Client: The target is a PilZ domain-containing protein from Myxococcota.

Target sequence: MQERRSATRIDKVFRVLISTEELGDQWYVARNISSTGMFVEMSEPLPLRTKVIVRFALPGEDAAICAMARVQNHYYLHYNEGDDLRGLTGVGVRFLRFVPEVGAPVPRHKLH

Starting minibinder: SFYAELNGRRFDDVRDFLRAMREDYERLSRSGSEEDRTRREQLLAFYEAIMSSPSFQRYLASL

This is the structural model for those sequences.
């Protein structure tokens, strides 16, 4: 894949807390992040254009980051490896704005 | 077996799926809009997530 990137991206797996009006706070796994967004694994993808609040801490960082984001893409992939069904389903979210570090009720060890 | 979707577009062949991702990346790269730039970055992020997966690499090798 050709790559011309203007933003640094981190290819680490980490946990994110995503808040929606309908589901409240739910934990997900993010697979990477850049200054403009992240890919989040979801078995039941949130609808496109849904606005969410995401909370996370980068690996090796103490401070939690809080951002308003919007679901921008859906991705679904399944395949069989032998008898095992494998895959990756999720959403790409775009950061709309970052808010100051919040005194989140979520313990820091759950953010990593 | 294989099944995939890109924003509602359905694929039953991994080669067609990977080609579609490459074509989308190229199309989005030609756009001047900020929204399409963000879409391109999300597509690349997803592509890199699947291509770095050992299970997916084993699947590709088995074809």
């Amino acid at each position: 894949m050709q790559e011309r990137r203007s933003a640094t991206r981190i290819d680490k797996v980490f946990r994110v807390l995503i808040s929606t009006e309908e589901l409240g706070d739910q934990w997900y796994v993010a697979r990477n992040i850049s200054s403009t967004g992240m890919f989040v694994e979801m078995s039941e993808p949130l609808p496109l254009r849904t606005k969410v609040i995401v909370r996370f801490a980068l690996p090796g960082e103490d401070a939690a980051i809080c951002a308003m984001a919007r679901v921008q893409n859906h991705y679904y992939l399944h395949y069989n490896e032998g008898d095992d069904l494998r895959g990756l389903t999720g959403v790409g979210v775009r950061f709309l704005r970052f808010v100051p570090e919040v005194g989140a009720p979520v313990p820091r060890h759950k953010l990593h | 077996s294989f099944y995939a979707e890109l924003n509602g577009r359905r694929f039953d062949d991994v080669r067609d799926f990977l080609r579609a991702m490459r074509e989308d990346y190229e199309r989005l790269s030609r756009s001047g809009s900020e929204e399409d730039r963000t879409r391109r970055e999300q597509l690349l992020a997803f592509y890199e997530a699947i291509m770095s997966s050992p299970s997916f690499q084993r699947y590709l090798a088995s074809l």

Consultant: All structures and changes in binding discussed here are computed predictions, with no measurement to confirm them.

Client: The first step is F56I, in the binder's third helix. What happens?

Consultant: It is expected to hurt. Binder Phe56 rests against target Leu77 and Tyr79. Isoleucine keeps the Tyr79 contact and backbone hydrogen bond but loses Leu77, probably because it lacks the ring's reach. Phe56 stays.

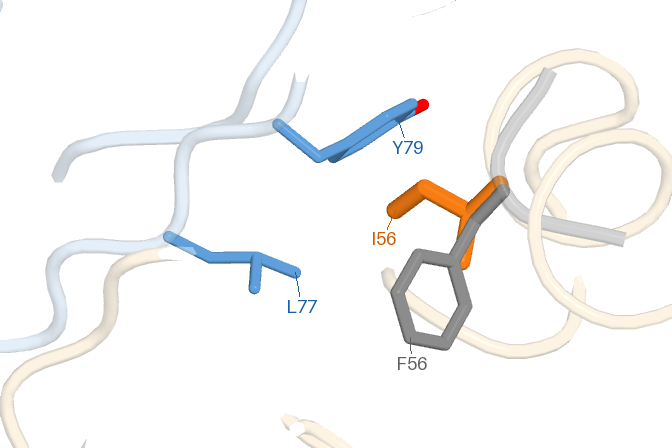
F56I beside target Leu77 and Tyr79, with the old side chain gray, the new one orange and target residues blue. Throughout, dashed lines are the polar contacts of just the one model drawn; the description keeps to bonds found in a majority of the models.

Client: What about E26T, in the first helix?

Consultant: Predicted binding is about the same. Binder Glu26 only grazes target Gln2, and threonine makes no lasting contact, so little seems to be at stake. The mutation is not kept.

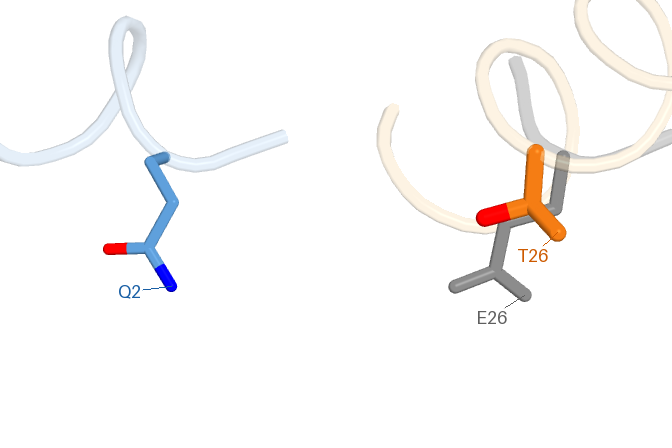
E26T near target Gln2.

Client: And F17Y, in the same helix?

Consultant: The model sees no real difference. Tyrosine settles against target Leu77, which binder Phe17 merely brushes, while binder Leu44 loses contact with target Arg5. The starting design remains the best so far.

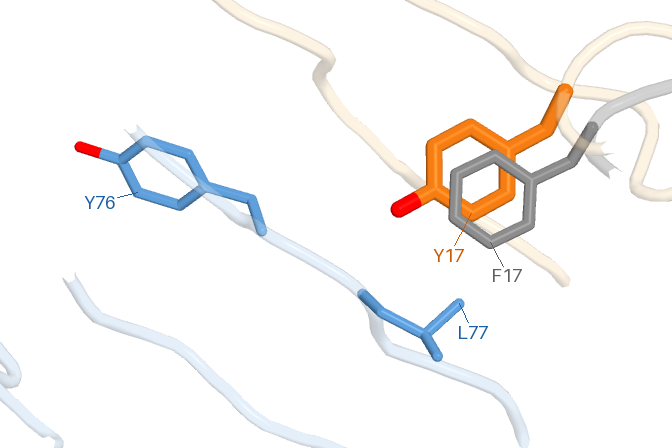
F17Y with target Tyr76 and Leu77.

Client: How does S55K fare, in the third helix?

Consultant: This variant is expected to be a weaker binder. Binder Ser55 hydrogen-bonds to target Tyr79 and lies against target Arg86. Lysine gives up that bond and puts a positive charge beside the arginine, either of which could explain the loss. Serine stays.

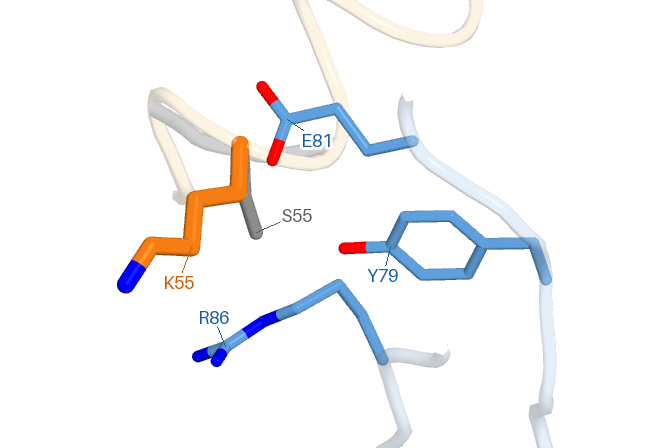
S55K among target Tyr79, Glu81 and Arg86.

Client: What does A4I/R22L do, in the strand and first helix?

Consultant: By the model, it makes binding less likely, so neither mutation is kept. Binder residue 4 touches target Leu77 either way, and residue 22 has no stable target contact in either form. Elsewhere, binder Tyr3 slips off target Tyr76, and binder Leu43 loses its backbone hydrogen bond to target Tyr75. Extra bulk in the strand may disturb the fit, but the two mutations are not separated.

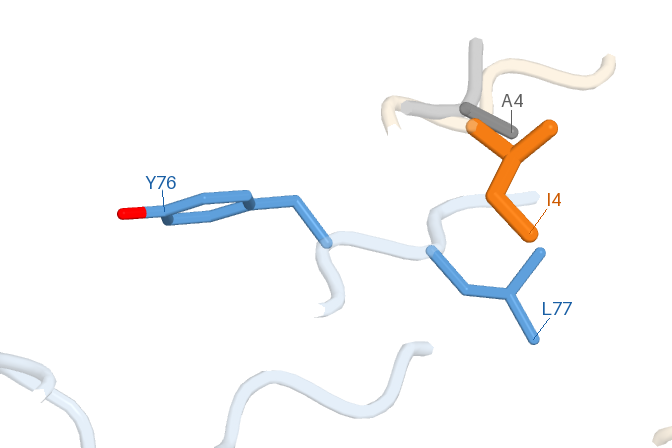
A4I beside target Tyr76 and Leu77.

Client: And F17H/F56V, in the first and third helices?

Consultant: The pair is expected to hurt badly and is dropped. The model cannot place this binder reliably, so there are no new contacts to read. Both binder phenylalanines sit by target Leu77, and a more polar residue at one with a smaller one at the other might undermine that hydrophobic patch or the binder's fold.

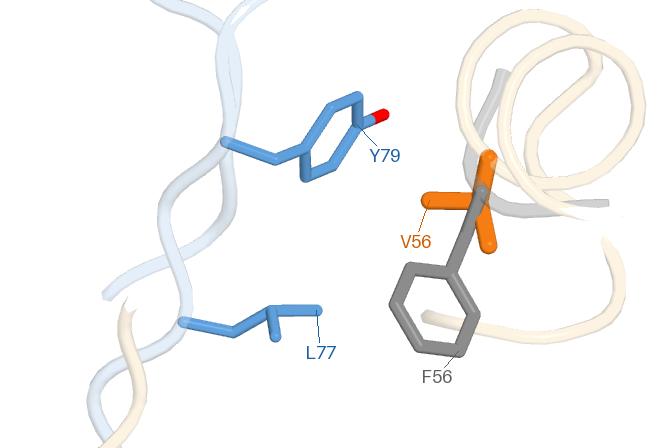
F56V with target Leu77 and Tyr79.

Client: What about S1M/N7D, at either end of the strand?

Consultant: This is expected to be a stronger binder, and it becomes the best design so far. Binder Met1 keeps the backbone pairing with target Asn80 but lacks serine's additional hydrogen bond. Binder Asp7 retains asparagine's bonds to target Asn73 and His74 and adds close contact with Asn73. Farther away, binder Thr38 and Glu41 gain hydrogen bonds to target Thr36 and Ser34, respectively. This step alone cannot credit either mutation.

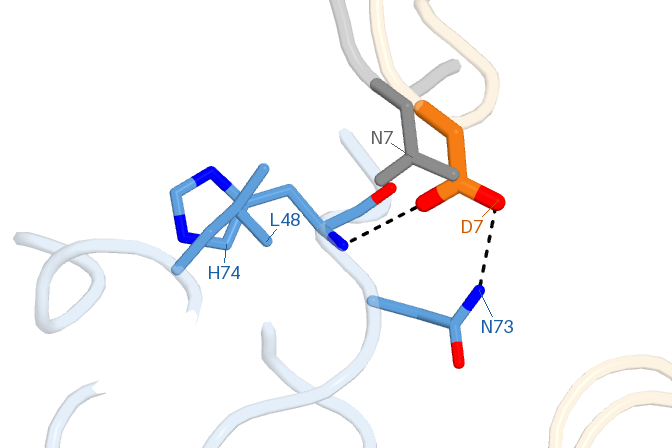
N7D near target Leu48, Asn73 and His74.

Client: How does Q42N compare, in the second helix?

Consultant: It is expected to help and is carried forward. Like glutamine, binder Asn42 lies against target Gly92 and bonds to the Val93 backbone, but it also touches target Met38 and bonds to its backbone. The shorter amide seems to suit these backbone groups better, even though binder Glu41 loses its hydrogen bonds to target Ser34 and Thr36.

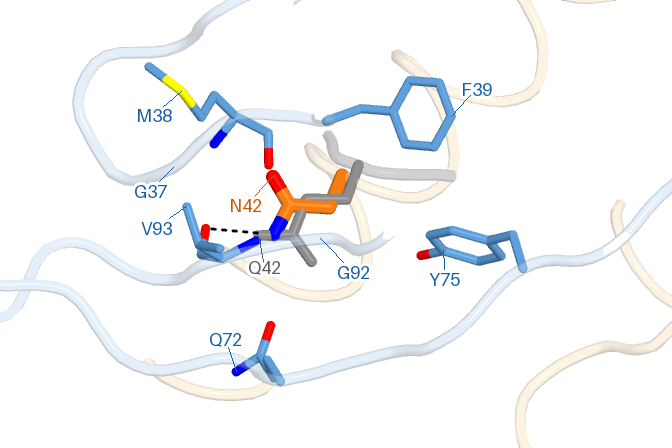
Q42N amid target residues including Met38, Gly92 and Val93.

Client: And the charge reversal E5R, in the strand?

Consultant: The design is more likely to bind, by the model, so binder Arg5 is kept. Both residues pair with the backbone of target Tyr76 and lean against that residue, so the contacts do not explain the gain.

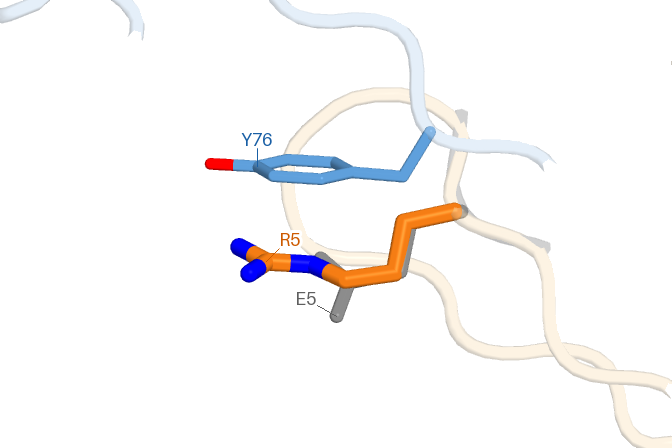
E5R beside target Tyr76.

Client: What comes of F2S/R5V, both in the strand?

Consultant: A weaker binder is expected. Binder Phe2 touches target Leu77, whereas serine touches target Tyr79 instead. Binder Val5 preserves arginine's contacts with target Tyr76. Uncovering the hydrophobic leucine is a plausible cost, though losing the arginine may matter too. Neither mutation is kept.

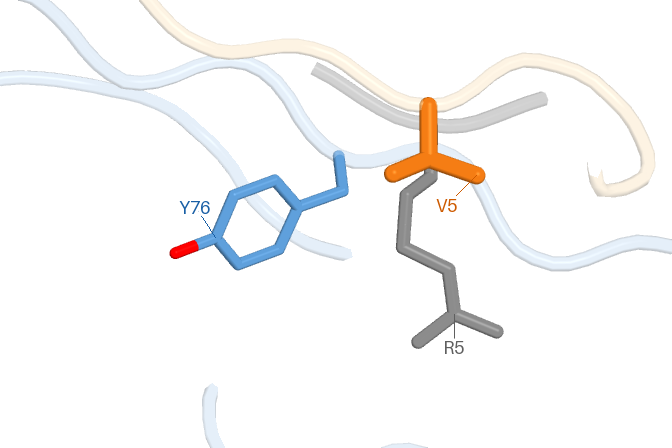
R5V beside target Tyr76.

Client: What about R39S/A45G, in the second helix?

Consultant: Together they are expected to help, giving a new best design so far. Binder Arg39 lies against target Gln72 and bonds to its backbone, while serine hydrogen-bonds to both Gln72 and Asn73. Binder Gly45 keeps alanine's backbone bond to target Asn32 but not its packing. Binder Asn42 gains a bond to target Asn73 and contact with Tyr75, as binder Asp7 lets go of Asn73. Smaller residues may let the helix seat better, but their separate shares are unknown.

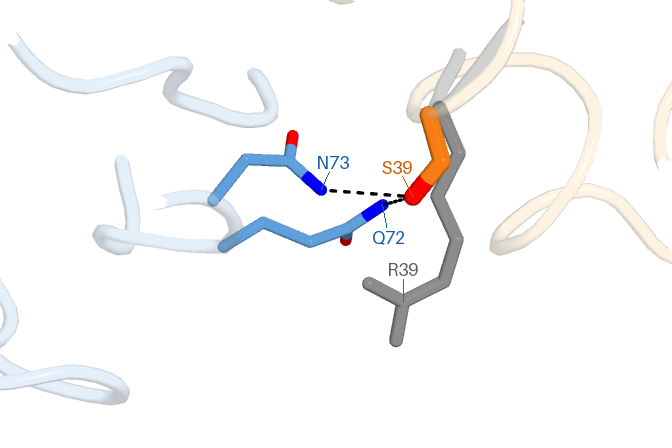
R39S with target Gln72 and Asn73.

Client: And A4N/F46Y, in the strand and second helix?

Consultant: Binding becomes less likely, by the model, and the pair is dropped. Binder Tyr46 keeps phenylalanine's contacts with target Phe39, Tyr75 and Leu88 and adds hydrogen bonds to the Leu77 and Leu88 backbones. Binder Asn4 still touches target Leu77 and adds a bond to the His78 backbone. However, binder Met1 and Tyr3 lose their backbone pairing with target Asn80 and His78, which may outweigh the new bonds.

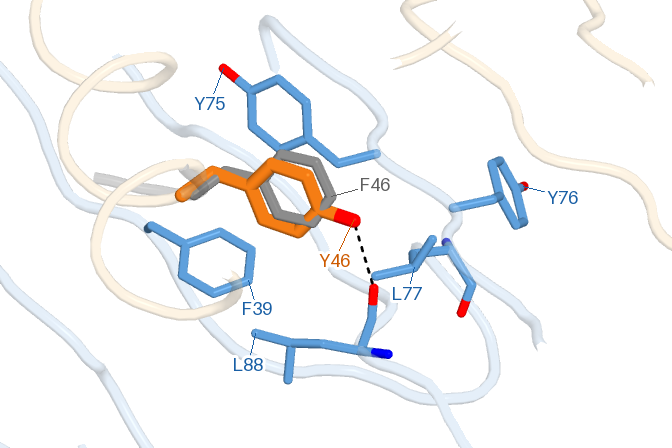
F46Y among target Phe39, Tyr75, Tyr76, Leu77 and Leu88.

Client: What does A4L do by itself?

Consultant: It is expected to hurt, so alanine stays. Leucine still touches target Leu77, but binder Met1 loses its pairing with target Asn80, and binder Phe2 and Leu6 come away from target Leu77 and Tyr75. Every larger residue tried here comes with lost strand contacts, suggesting there is room only for a small one.

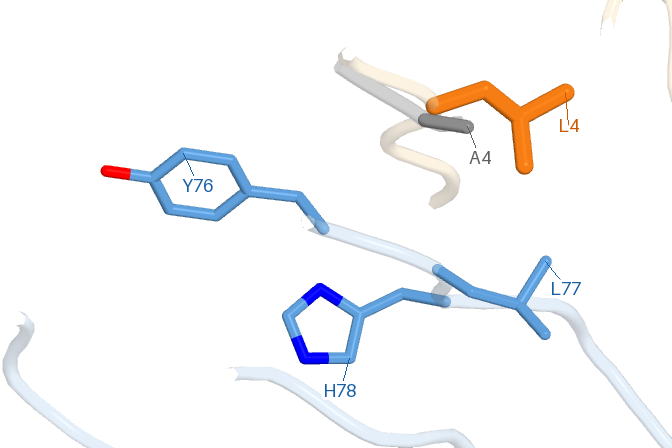
A4L beside target Tyr76, Leu77 and His78.

Client: How about T38Y, in the second helix?

Consultant: The result is expected to be a weaker binder. Tyrosine still meets target Thr36 and Arg94 but loses threonine's hydrogen bond to Thr36, and binder Asn42 loses its bond to target Met38. The ring may shift the helix, at a cost that a new salt bridge from binder Glu35 to target Arg94 does not repay. Threonine stays.

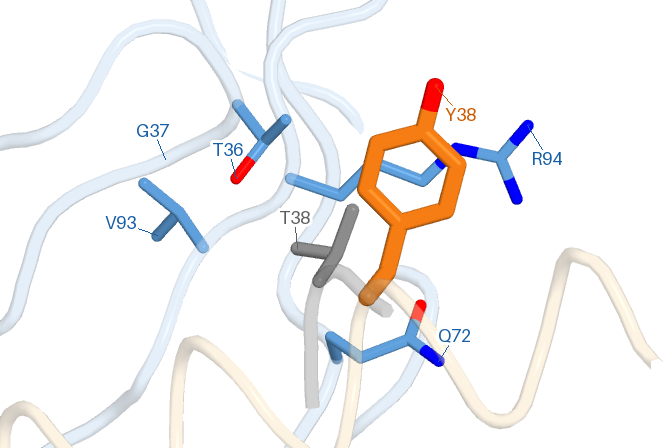
T38Y near target residues including Thr36, Gln72 and Arg94.

Client: And M1S, restoring the binder's original first residue?

Consultant: Predicted binding is essentially unchanged, and Met1 stays. Serine keeps the backbone pairing with target Asn80 and regains its extra hydrogen bond, to no evident benefit. This suggests that N7D drives the earlier gain from S1M/N7D, although the surrounding design now differs.

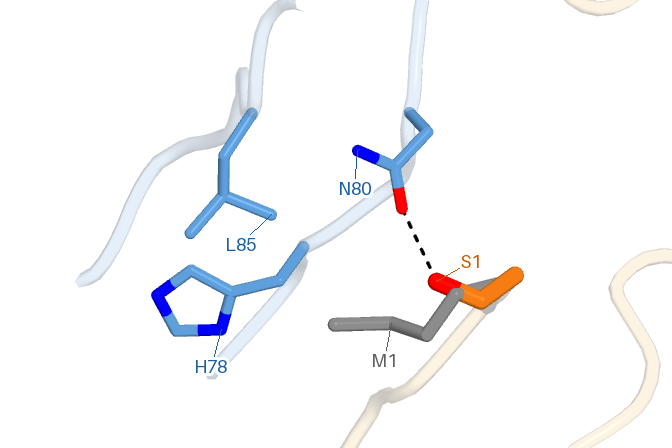
M1S with target His78, Asn80 and Leu85.

Client: What about Y59R, in the third helix?

Consultant: It is expected neither to help nor to hurt, and is not kept. Arginine lies against target Tyr79 as tyrosine does and adds a bond to the target's Asn80 backbone. Losses elsewhere, including the bond from binder Gly45 to target Asn32, may offset that.

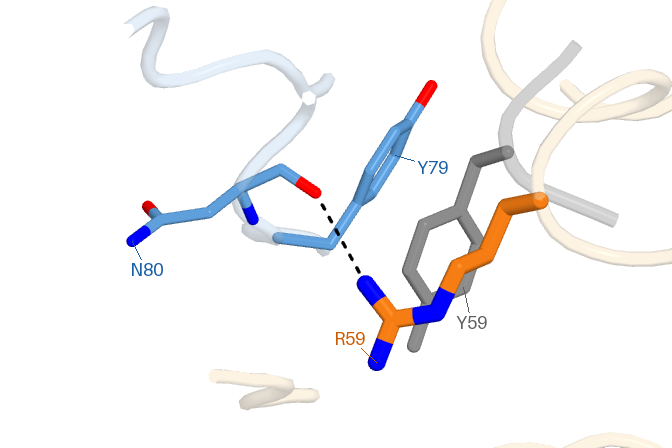
Y59R beside target Tyr79 and Asn80.

Client: And Y3R/L43G, in the strand and second helix?

Consultant: By the model, binding is about as likely as before, so neither is adopted. Binder residues 3 and 43 bond to target His78 and Tyr75, respectively, through their own backbones. Both bonds survive, which probably explains why such different side chains are tolerated.

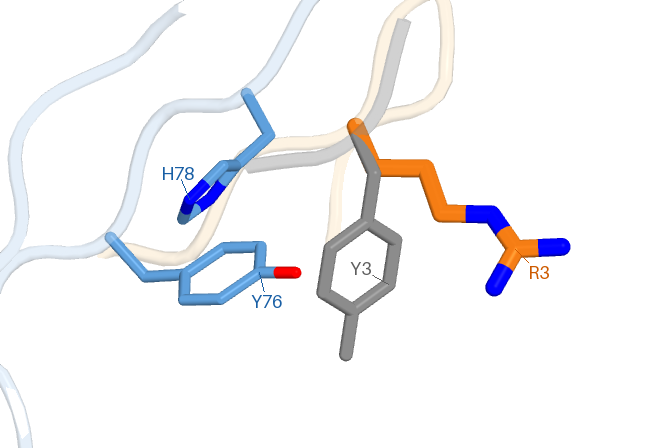
Y3R near target Tyr76 and His78.

Client: Which design is best overall?

Consultant: The one carrying S1M/E5R/N7D/R39S/Q42N/A45G. It is expected to be a far stronger binder than the starting design, and its interface is modelled with confidence.

Final sequence: MFYARLDGRRFDDVRDFLRAMREDYERLSRSGSEEDRTSRENLLGFYEAIMSSPSFQRYLASL

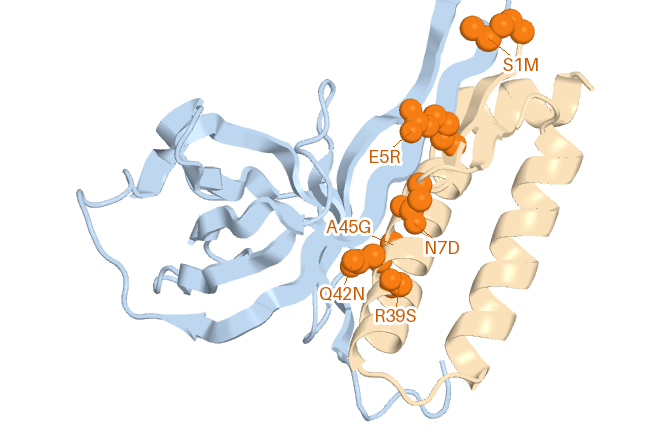
The whole final complex, with the target pale blue, the binder pale orange and side chains that differ from the start as orange spheres.

Client: So what does this target want from a binder?

Consultant: The predictions favor a binder strand that, with its flanking residues, pairs with the backbone of target His74, Tyr76, His78 and Asn80. Along it they prefer a small alanine at position 4, arginine at 5 and probably aspartate at 7. They also favor keeping aromatic cover: binder Phe56 over target Leu77 and Tyr79 and, judging only from paired mutations, binder Phe2 on Leu77 and binder Phe46 against target Phe39, Tyr75 and Leu88.

In the binder's second helix, the model favors compact hydrogen-bonding residues: Thr38 facing target Thr36, Asn42 reaching the target's Met38 and Val93 backbones, and Ser39, in combination with Gly45, meeting target Gln72 and Asn73. Binder positions 1, 3, 26, 43 and 59 tolerate the changes tried.

The predictions argue against bulk at binder positions 4 and 38, a smaller residue at 56, and lysine at 55 beside target Arg86. Added hydrogen bonds do not appear to pay when the strand's backbone pairing is lost in exchange.